# Tuning a minibinder against a bacterial GAF domain-containing protein

The target is a bacterial GAF domain-containing protein, possibly just one domain of it. The site combines a helix with nearby strand and loop residues, setting hydrophobic side chains among lysines.

Target sequence: MKDKTKLLITLEELLKKDFSLDEKIKEALKLIFEAFEAKNCTFHRADSGDSFLHLVDQIGLPEKIAQIASKIPIGKGMAGICAERKEAVTMCNLQKDESGVARPAAKDTKVEGAVVVPLINKEGKVIATLGIGKSGEYDYSDDEIVSLKKCAQLLMEKLSQ

Starting binder, 83 residues: NKEEEIKKRLKEFENKMIKAIRYLMYEPEKYEEALEELLKEVPEDKIEEFLELMLKFVKEMDEEDLERMIKIYEDAIKEYLNQ

Backbone model:
């Protein structure tokens, strides 16, 4: 929260600069990556048909994992489920299955901390997702998720313009 | 030479492996055909280990499991081409 206040101010200033949208996304990811001390971060955009999320940029993913995550169907994986549900998704919540009850296979699996938040336009449509991950087991707090959602909201406003 | 052939085969195997993993994760109705093609390249005595790594990777997204899958193929192709 404390360092995230500076992140939001810096992000707003970045987004006002005369950069291409692609450059703004790239620089925004660097700021988010550093502020959250993330192992990786990703930005996906929904295609015009609302069937897939396409990886626009990322930091910290191994090349083969980035290829696997390059085109994600809506409703599949963390980002695809985030887009389908229109709400933040954490790795911990996803492991509890769709009903909120832990699935047998997931309870035996050690997983790294991750959260994905949606970028939702004024019409209520998810146009992109923003994800971050951390080394080792980590449960993102409500304050961290709120801060990431605020970053997503700032980016959404520029994508709508 | 043998080193260049090994590199070429590794890249081709990696592409098939990624394709099969993507089908398993996202489009399971297409998984069986992609998996059958991939397993032709895996030694018969290593197939069970390979499949266990693939399923573990899908759940955990751990790069080490991918590296172990690639190593199974790499060891086999090096043995084959060096004979």

Initially, binder I21, R22, M25 and F57 gather around target I68, while binder E14, I18, L66 and I70 meet target K64. Each variant is built on the incumbent, the best design so far, and compared with it. However believable, all structures and binding effects here are computed, not measured.

## Variant 1

Q: Assume Y26S and E60Y are introduced. Is binding predicted to drop?

A: Yes, it is predicted to drop. In helix 1, binder Y26 lies against target I72, P73 and K76, whereas binder E60 in helix 3 has no lasting contact. The variant cannot be placed reliably. Serine probably covers too little of that surface, though either mutation could be responsible.

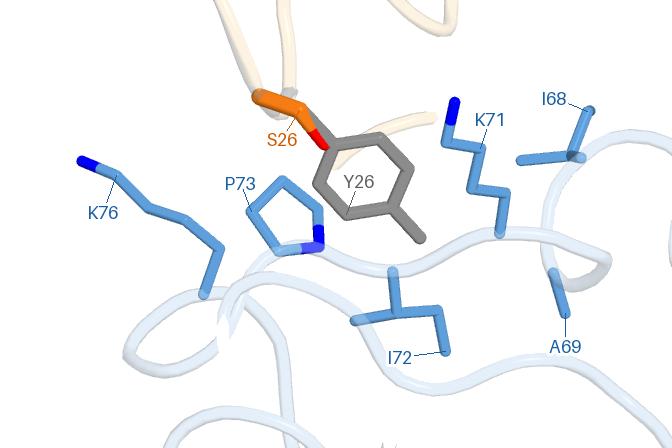
Y26S overlaid on the incumbent's pose near target I72, P73 and K76, with the old side chain gray, the new orange and target residues blue. The close-ups each come from a single predicted structure, whose polar contacts are dashed; the text goes by what most predictions agree on, which may be fewer bonds.

## Variant 2

Q: Would ordering E14D with E60L give me a better predicted binder?

A: No, a far worse one is predicted, with an uncertain pose. Binder E14 in helix 1 forms a salt bridge with target K64, and the shorter aspartate may not reach. E60L also removes a charge, at a position without a regular target partner.

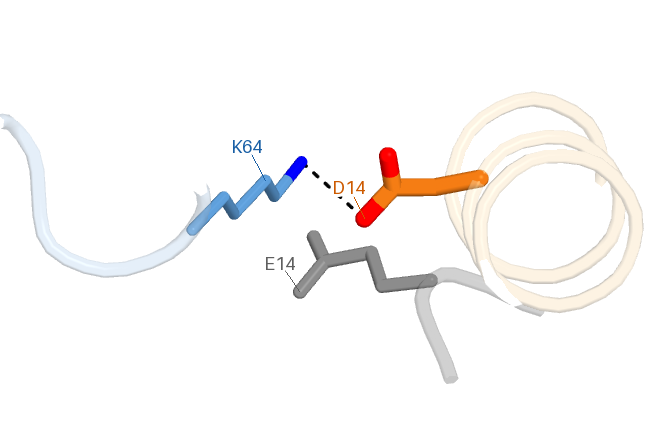
E14D beside target K64.

## Variant 3

Q: Are M61Y and E63W expected to improve binding, or are they a liability?

A: Neither; the prediction is about level, and the incumbent stays. Binder loop residue M61 grazes target I65, while its tyrosine replacement meets target M91. In helix 4, E63W keeps contact with target P62 and adds target N40, L61 and I65. However, binder D62 nears target E112, and their like charges may offset the extra packing.

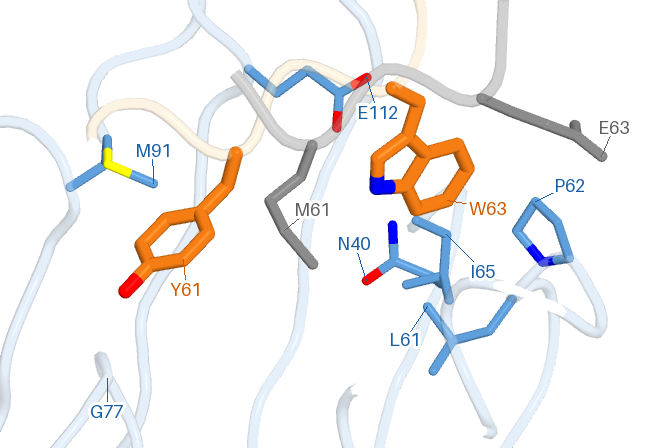
E63W and M61Y with target N40, L61, P62, I65, M91 and E112.

## Variant 4

Q: Assume E48P and D65Y are introduced. Is binding predicted to drop?

A: No, it is predicted to rise, and this variant becomes the incumbent. Neither position, in helices 3 and 4 respectively, holds a target contact before or after, so contacts do not explain the gain.

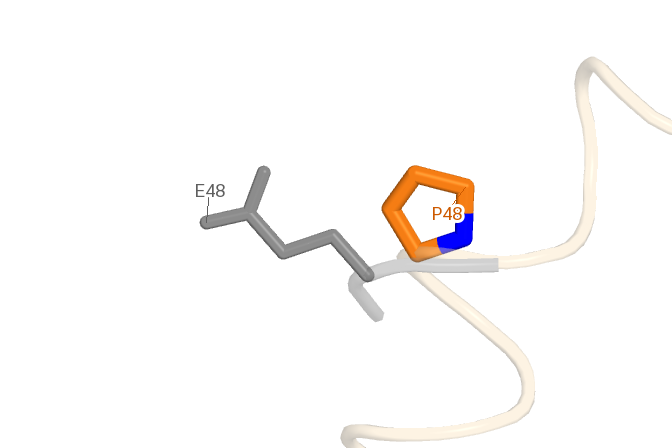
E48P, with no target residue near enough to draw.

## Variant 5

Q: Would ordering K59I with M61R give me a better predicted binder?

A: No, the prediction is far worse. Binder K59 in helix 3 has no consistent contact, and binder M61 only brushes target I65. The new pose is unreliable, but charged arginine may suit that hydrophobic neighbor poorly.

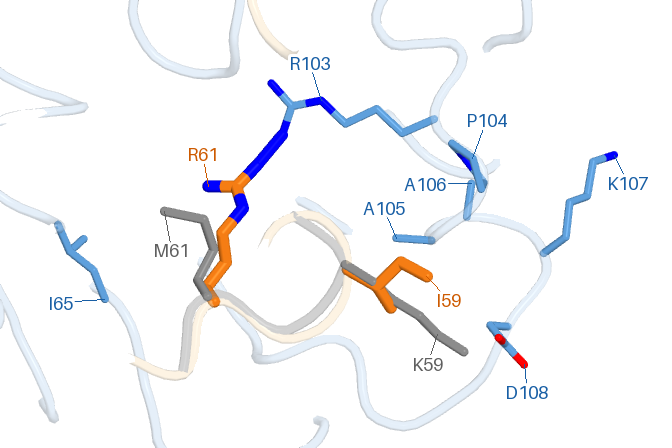
K59I and M61R near target I65 and R103 through D108.

## Variant 6

Q: Are R22K, K59P and I70F expected to improve binding, or are they a liability?

A: They are a predicted liability, leaving the placement uncertain. Binder R22 in helix 1 hydrogen-bonds to the backbone of target I68 and K71, which lysine may bridge less well. Proline could also distort helix 3, and phenylalanine could crowd target K64 where binder I70 rests.

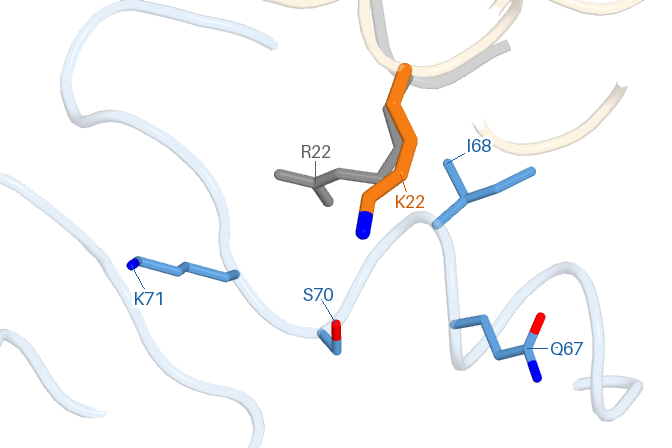
R22K near target Q67, I68, S70 and K71.

## Variant 7

Q: Assume K59I and E60D are introduced. Is binding predicted to drop?

A: Yes, a drop is predicted. Binder I59 gains contact with target A105, while position 60 stays unengaged, so contacts do not account for the loss. Both new residues favor helices less than the originals, which may weaken helix 3.

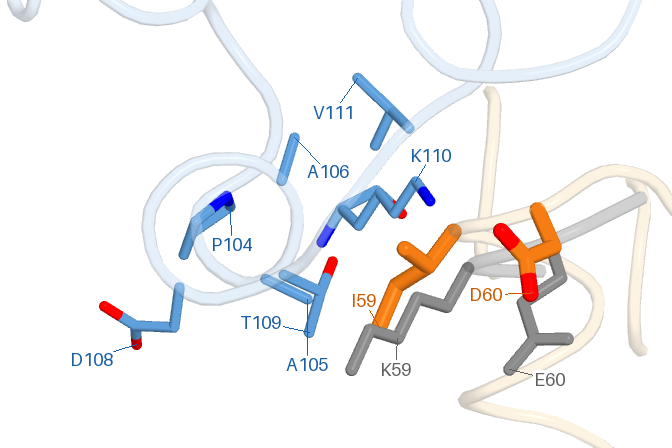
K59I and E60D near target P104, A105 and A106.

## Variant 8

Q: Would ordering K59P with E63R give me a better predicted binder?

A: No, a much poorer one is expected. Binder E63 sits against target P62, and the variant has no dependable pose. Arginine may be repelled by nearby target K64, while proline, lacking a backbone hydrogen-bond donor, may disrupt helix 3.

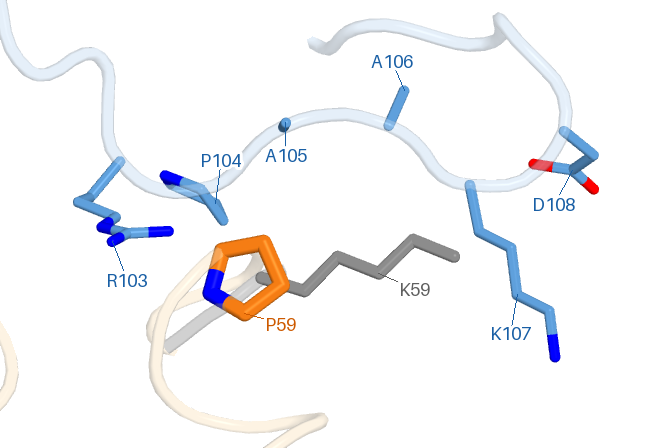
K59P overlaid on the incumbent's pose near target R103 through D108.

## Variant 9

Q: Are R22W and K59R expected to improve binding, or are they a liability?

A: They are a severe predicted liability, and the new contacts are unclear. Bulky tryptophan probably cannot reproduce binder R22's bonds to the backbone of target I68 and K71. K59R preserves charge at an unengaged position, making it the less likely cause.

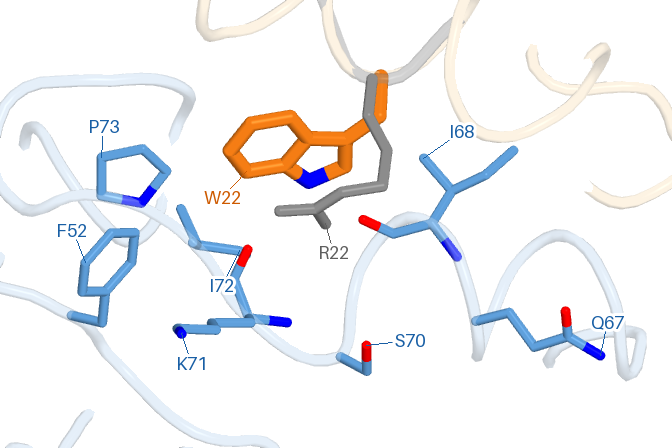
R22W overlaid on the incumbent's pose near target F52, I68 and K71.

## Variant 10

Q: Assume Y26I and E63M are introduced. Is binding predicted to drop?

A: Yes, it is predicted to fall steeply. In this incumbent, Y26 covers target I72, P73 and K76 and hydrogen-bonds to the backbone of target I68. Isoleucine has neither ring nor hydroxyl, and E63M removes an acid beside target P62. Either loss could explain why no trustworthy pose emerges.

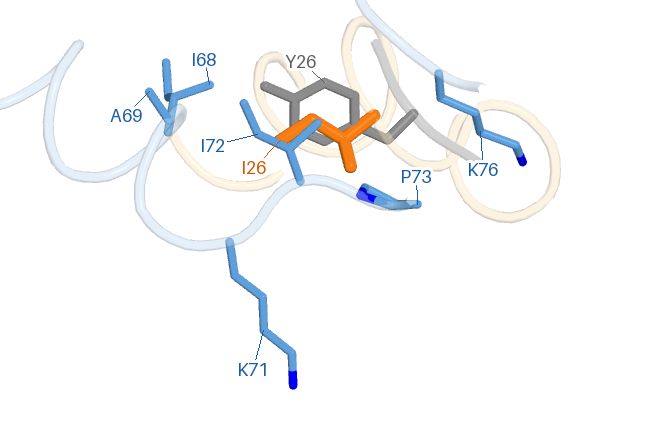
Y26I near target I68, I72, P73 and K76.

## Variant 11

Q: Would ordering R22Q, V58F and L66F give me a better predicted binder?

A: No, a far worse one is predicted, with doubtful placement. Glutamine may fall short of the target backbone that binder R22 reaches. The phenylalanines may cause crowding, one replacing binder L66 against target K64, the other the unengaged V58 in helix 3.

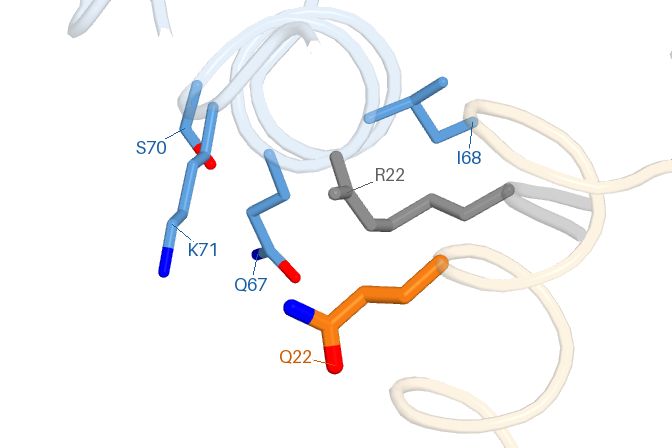
R22Q overlaid on the incumbent's pose near target I68 and K71.

## Variant 12

Q: Are R22N, Y26R and K59T expected to improve binding, or are they a liability?

A: They are a major predicted liability. Binder R22 and Y26, both bonded to the backbone of target I68, are replaced together, and the pose becomes uncertain. Asparagine may be too short, arginine may repel target K76, and threonine may loosen helix 3.

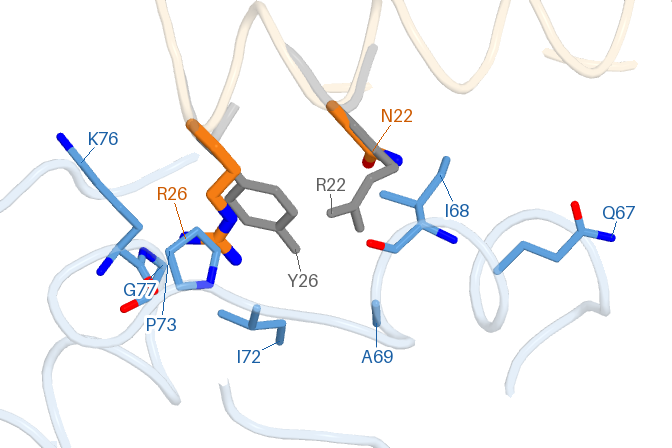
Y26R and R22N overlaid on the incumbent's pose near target I68, P73 and K76.

## Variant 13

Q: Assume I18V, V58Q and K59P are introduced. Is binding predicted to drop?

A: Yes, it is predicted to drop, and the binder shifts. In helix 1, I18V retains target K64 and Q67 and adds I68. Binder Q58 skims target A106, T109 and V111, and binder P59 meets target I65. But target I68 loses its contact with binder M25 and its hydrogen bond from binder Y26, which may outweigh the additions.

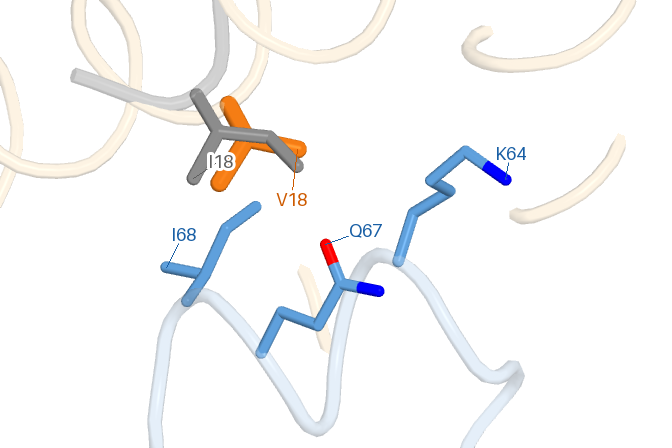
I18V with target K64, Q67 and I68.

## Variant 14

Q: Would ordering I21M, R22H and Y31F give me a better predicted binder?

A: Yes, a better one is predicted, and it becomes the incumbent. Binder M21 still contacts target I68, and binder H22 keeps the backbone bond there while releasing target K71. Position 31 in helix 2 remains unengaged. Binder I18 and Y26 now press against target I68, and Y26 reaches target G77, although binder M25's contact and Y26's hydrogen bond disappear. Compact histidine may let helix 1 settle closer, but no mutation can be credited alone.

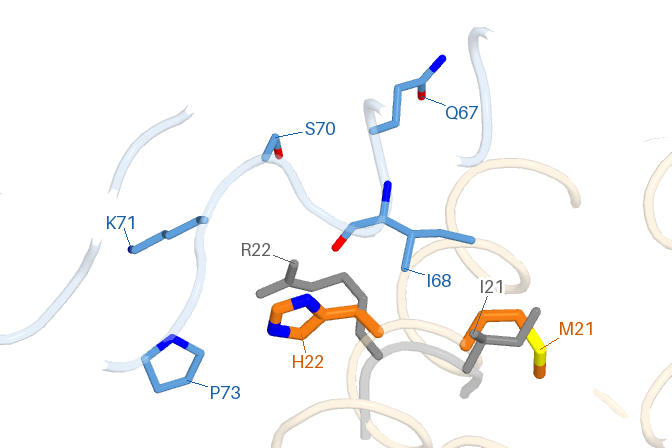
R22H and I21M near target Q67, I68, K71 and P73.

## Variant 15

Q: Are I18V and M61G expected to improve binding, or are they a liability?

A: They are a large predicted liability, with no reliable placement. Valine may thin binder I18's packing against target Q67 and I68. Glycine removes the side chain that grazes target I65 and may make the loop too flexible.

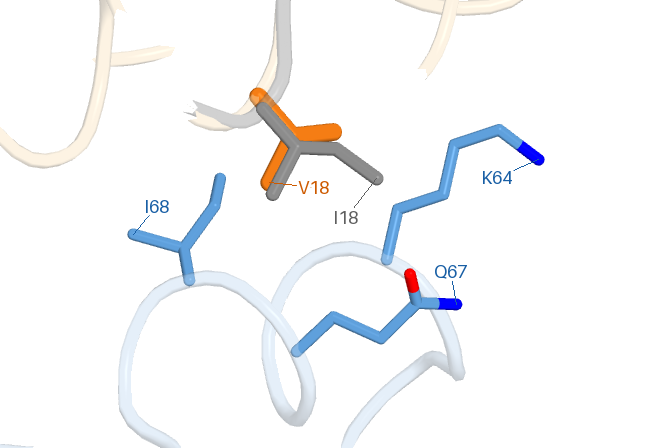
I18V overlaid on the incumbent's pose near target K64, Q67 and I68.

## Variant 16

Q: Assume I18V and E63R are introduced. Is binding predicted to drop?

A: Yes, a sharp drop is predicted, and the pose is unresolved. In this incumbent, binder E63 touches target P62 and forms a salt bridge and a backbone hydrogen bond with target K64. Arginine probably turns attraction into repulsion, though trimming binder I18 beside target I68 may contribute.

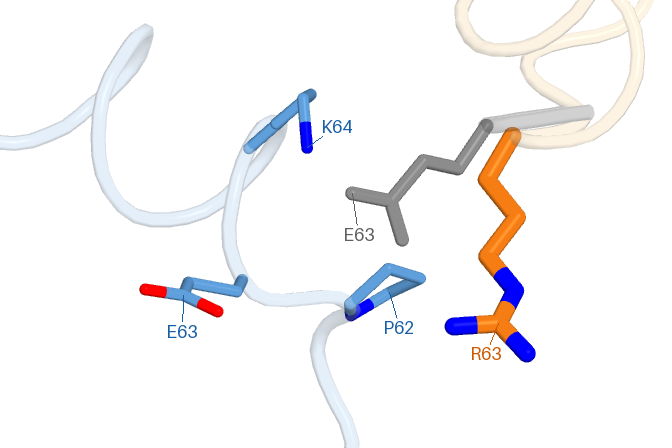
Binder E63R overlaid on the incumbent's pose near target P62, E63 and K64.

## Variant 17

Q: Would ordering L24K with E67D give me a better predicted binder?

A: Yes, the prediction improves, and both mutations join the incumbent. In helix 4, E67D preserves a salt bridge with target K64, while position 24 in helix 1 has no persistent contact either way. The shorter acid might hold the lysine more neatly, but the unchanged contacts leave the gain unexplained.

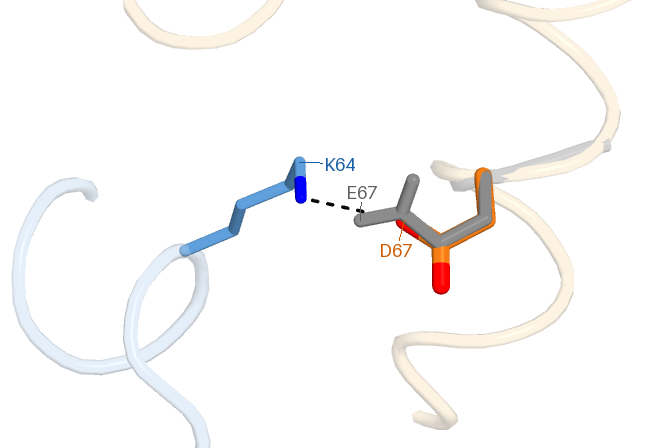
E67D beside target K64.

## Variant 18

Q: Are F57H and L66G expected to improve binding, or are they a liability?

A: They are a serious predicted liability, without a credible pose. Binder F57 in helix 3 covers target I65 and I68, which probably suit polar histidine poorly. L66G removes a side chain lying against target K64 and may destabilize helix 4.

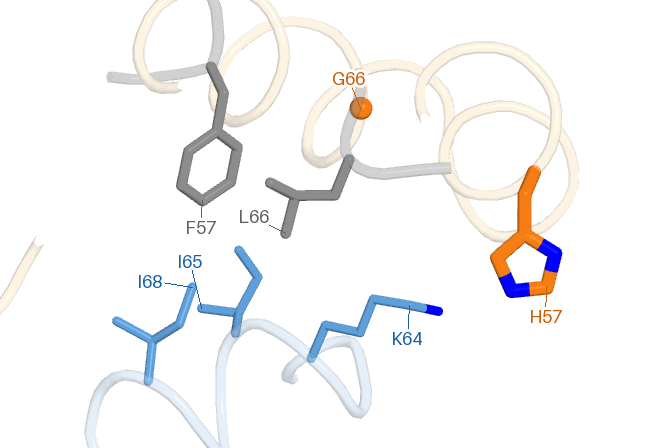
F57H and L66G overlaid on the incumbent's pose near target K64, I65 and I68.

## What this target wants

The best design is variant 17, carrying I21M, R22H, L24K, Y31F, E48P, D65Y and E67D. It is predicted to bind far better than the start, with a confidently modelled interface.

Final sequence: NKEEEIKKRLKEFENKMIKAMHYKMYEPEKFEEALEELLKEVPEDKIPEFLELMLKFVKEMDEEYLDRMIKIYEDAIKEYLNQ

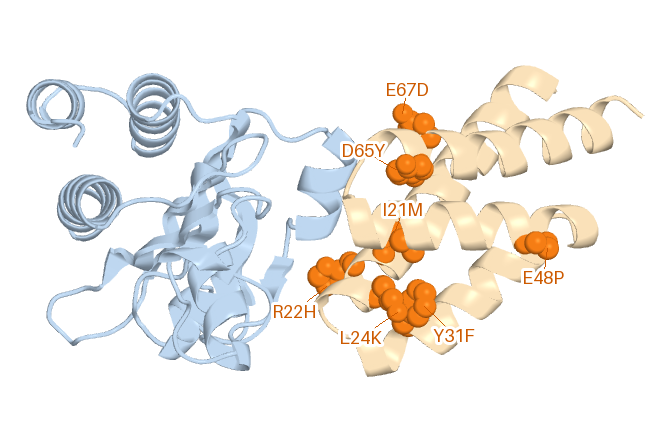
The final complex, with the target pale blue, the binder pale orange and mutated side chains as orange spheres.

The predictions favor hydrophobic cover for target I65 and I68, supplied by binder I18, M21, F57 and M61. They also favor tyrosine at binder position 26, spanning target I68, I72, P73, K76 and G77, and a side chain at position 22, such as histidine, that can bond to the backbone of target I68. Around target K64, they favor binder acids E14, E63 and D67, the last forming the salt bridge, with nonpolar L66 and I70 alongside.

Because mutations come in groups, individual effects remain inferences. Still, the predictions argue against shrinking binder I18, replacing the rings of Y26 or F57, making position 63 positive, or putting proline at 59 or glycine at 61 or 66.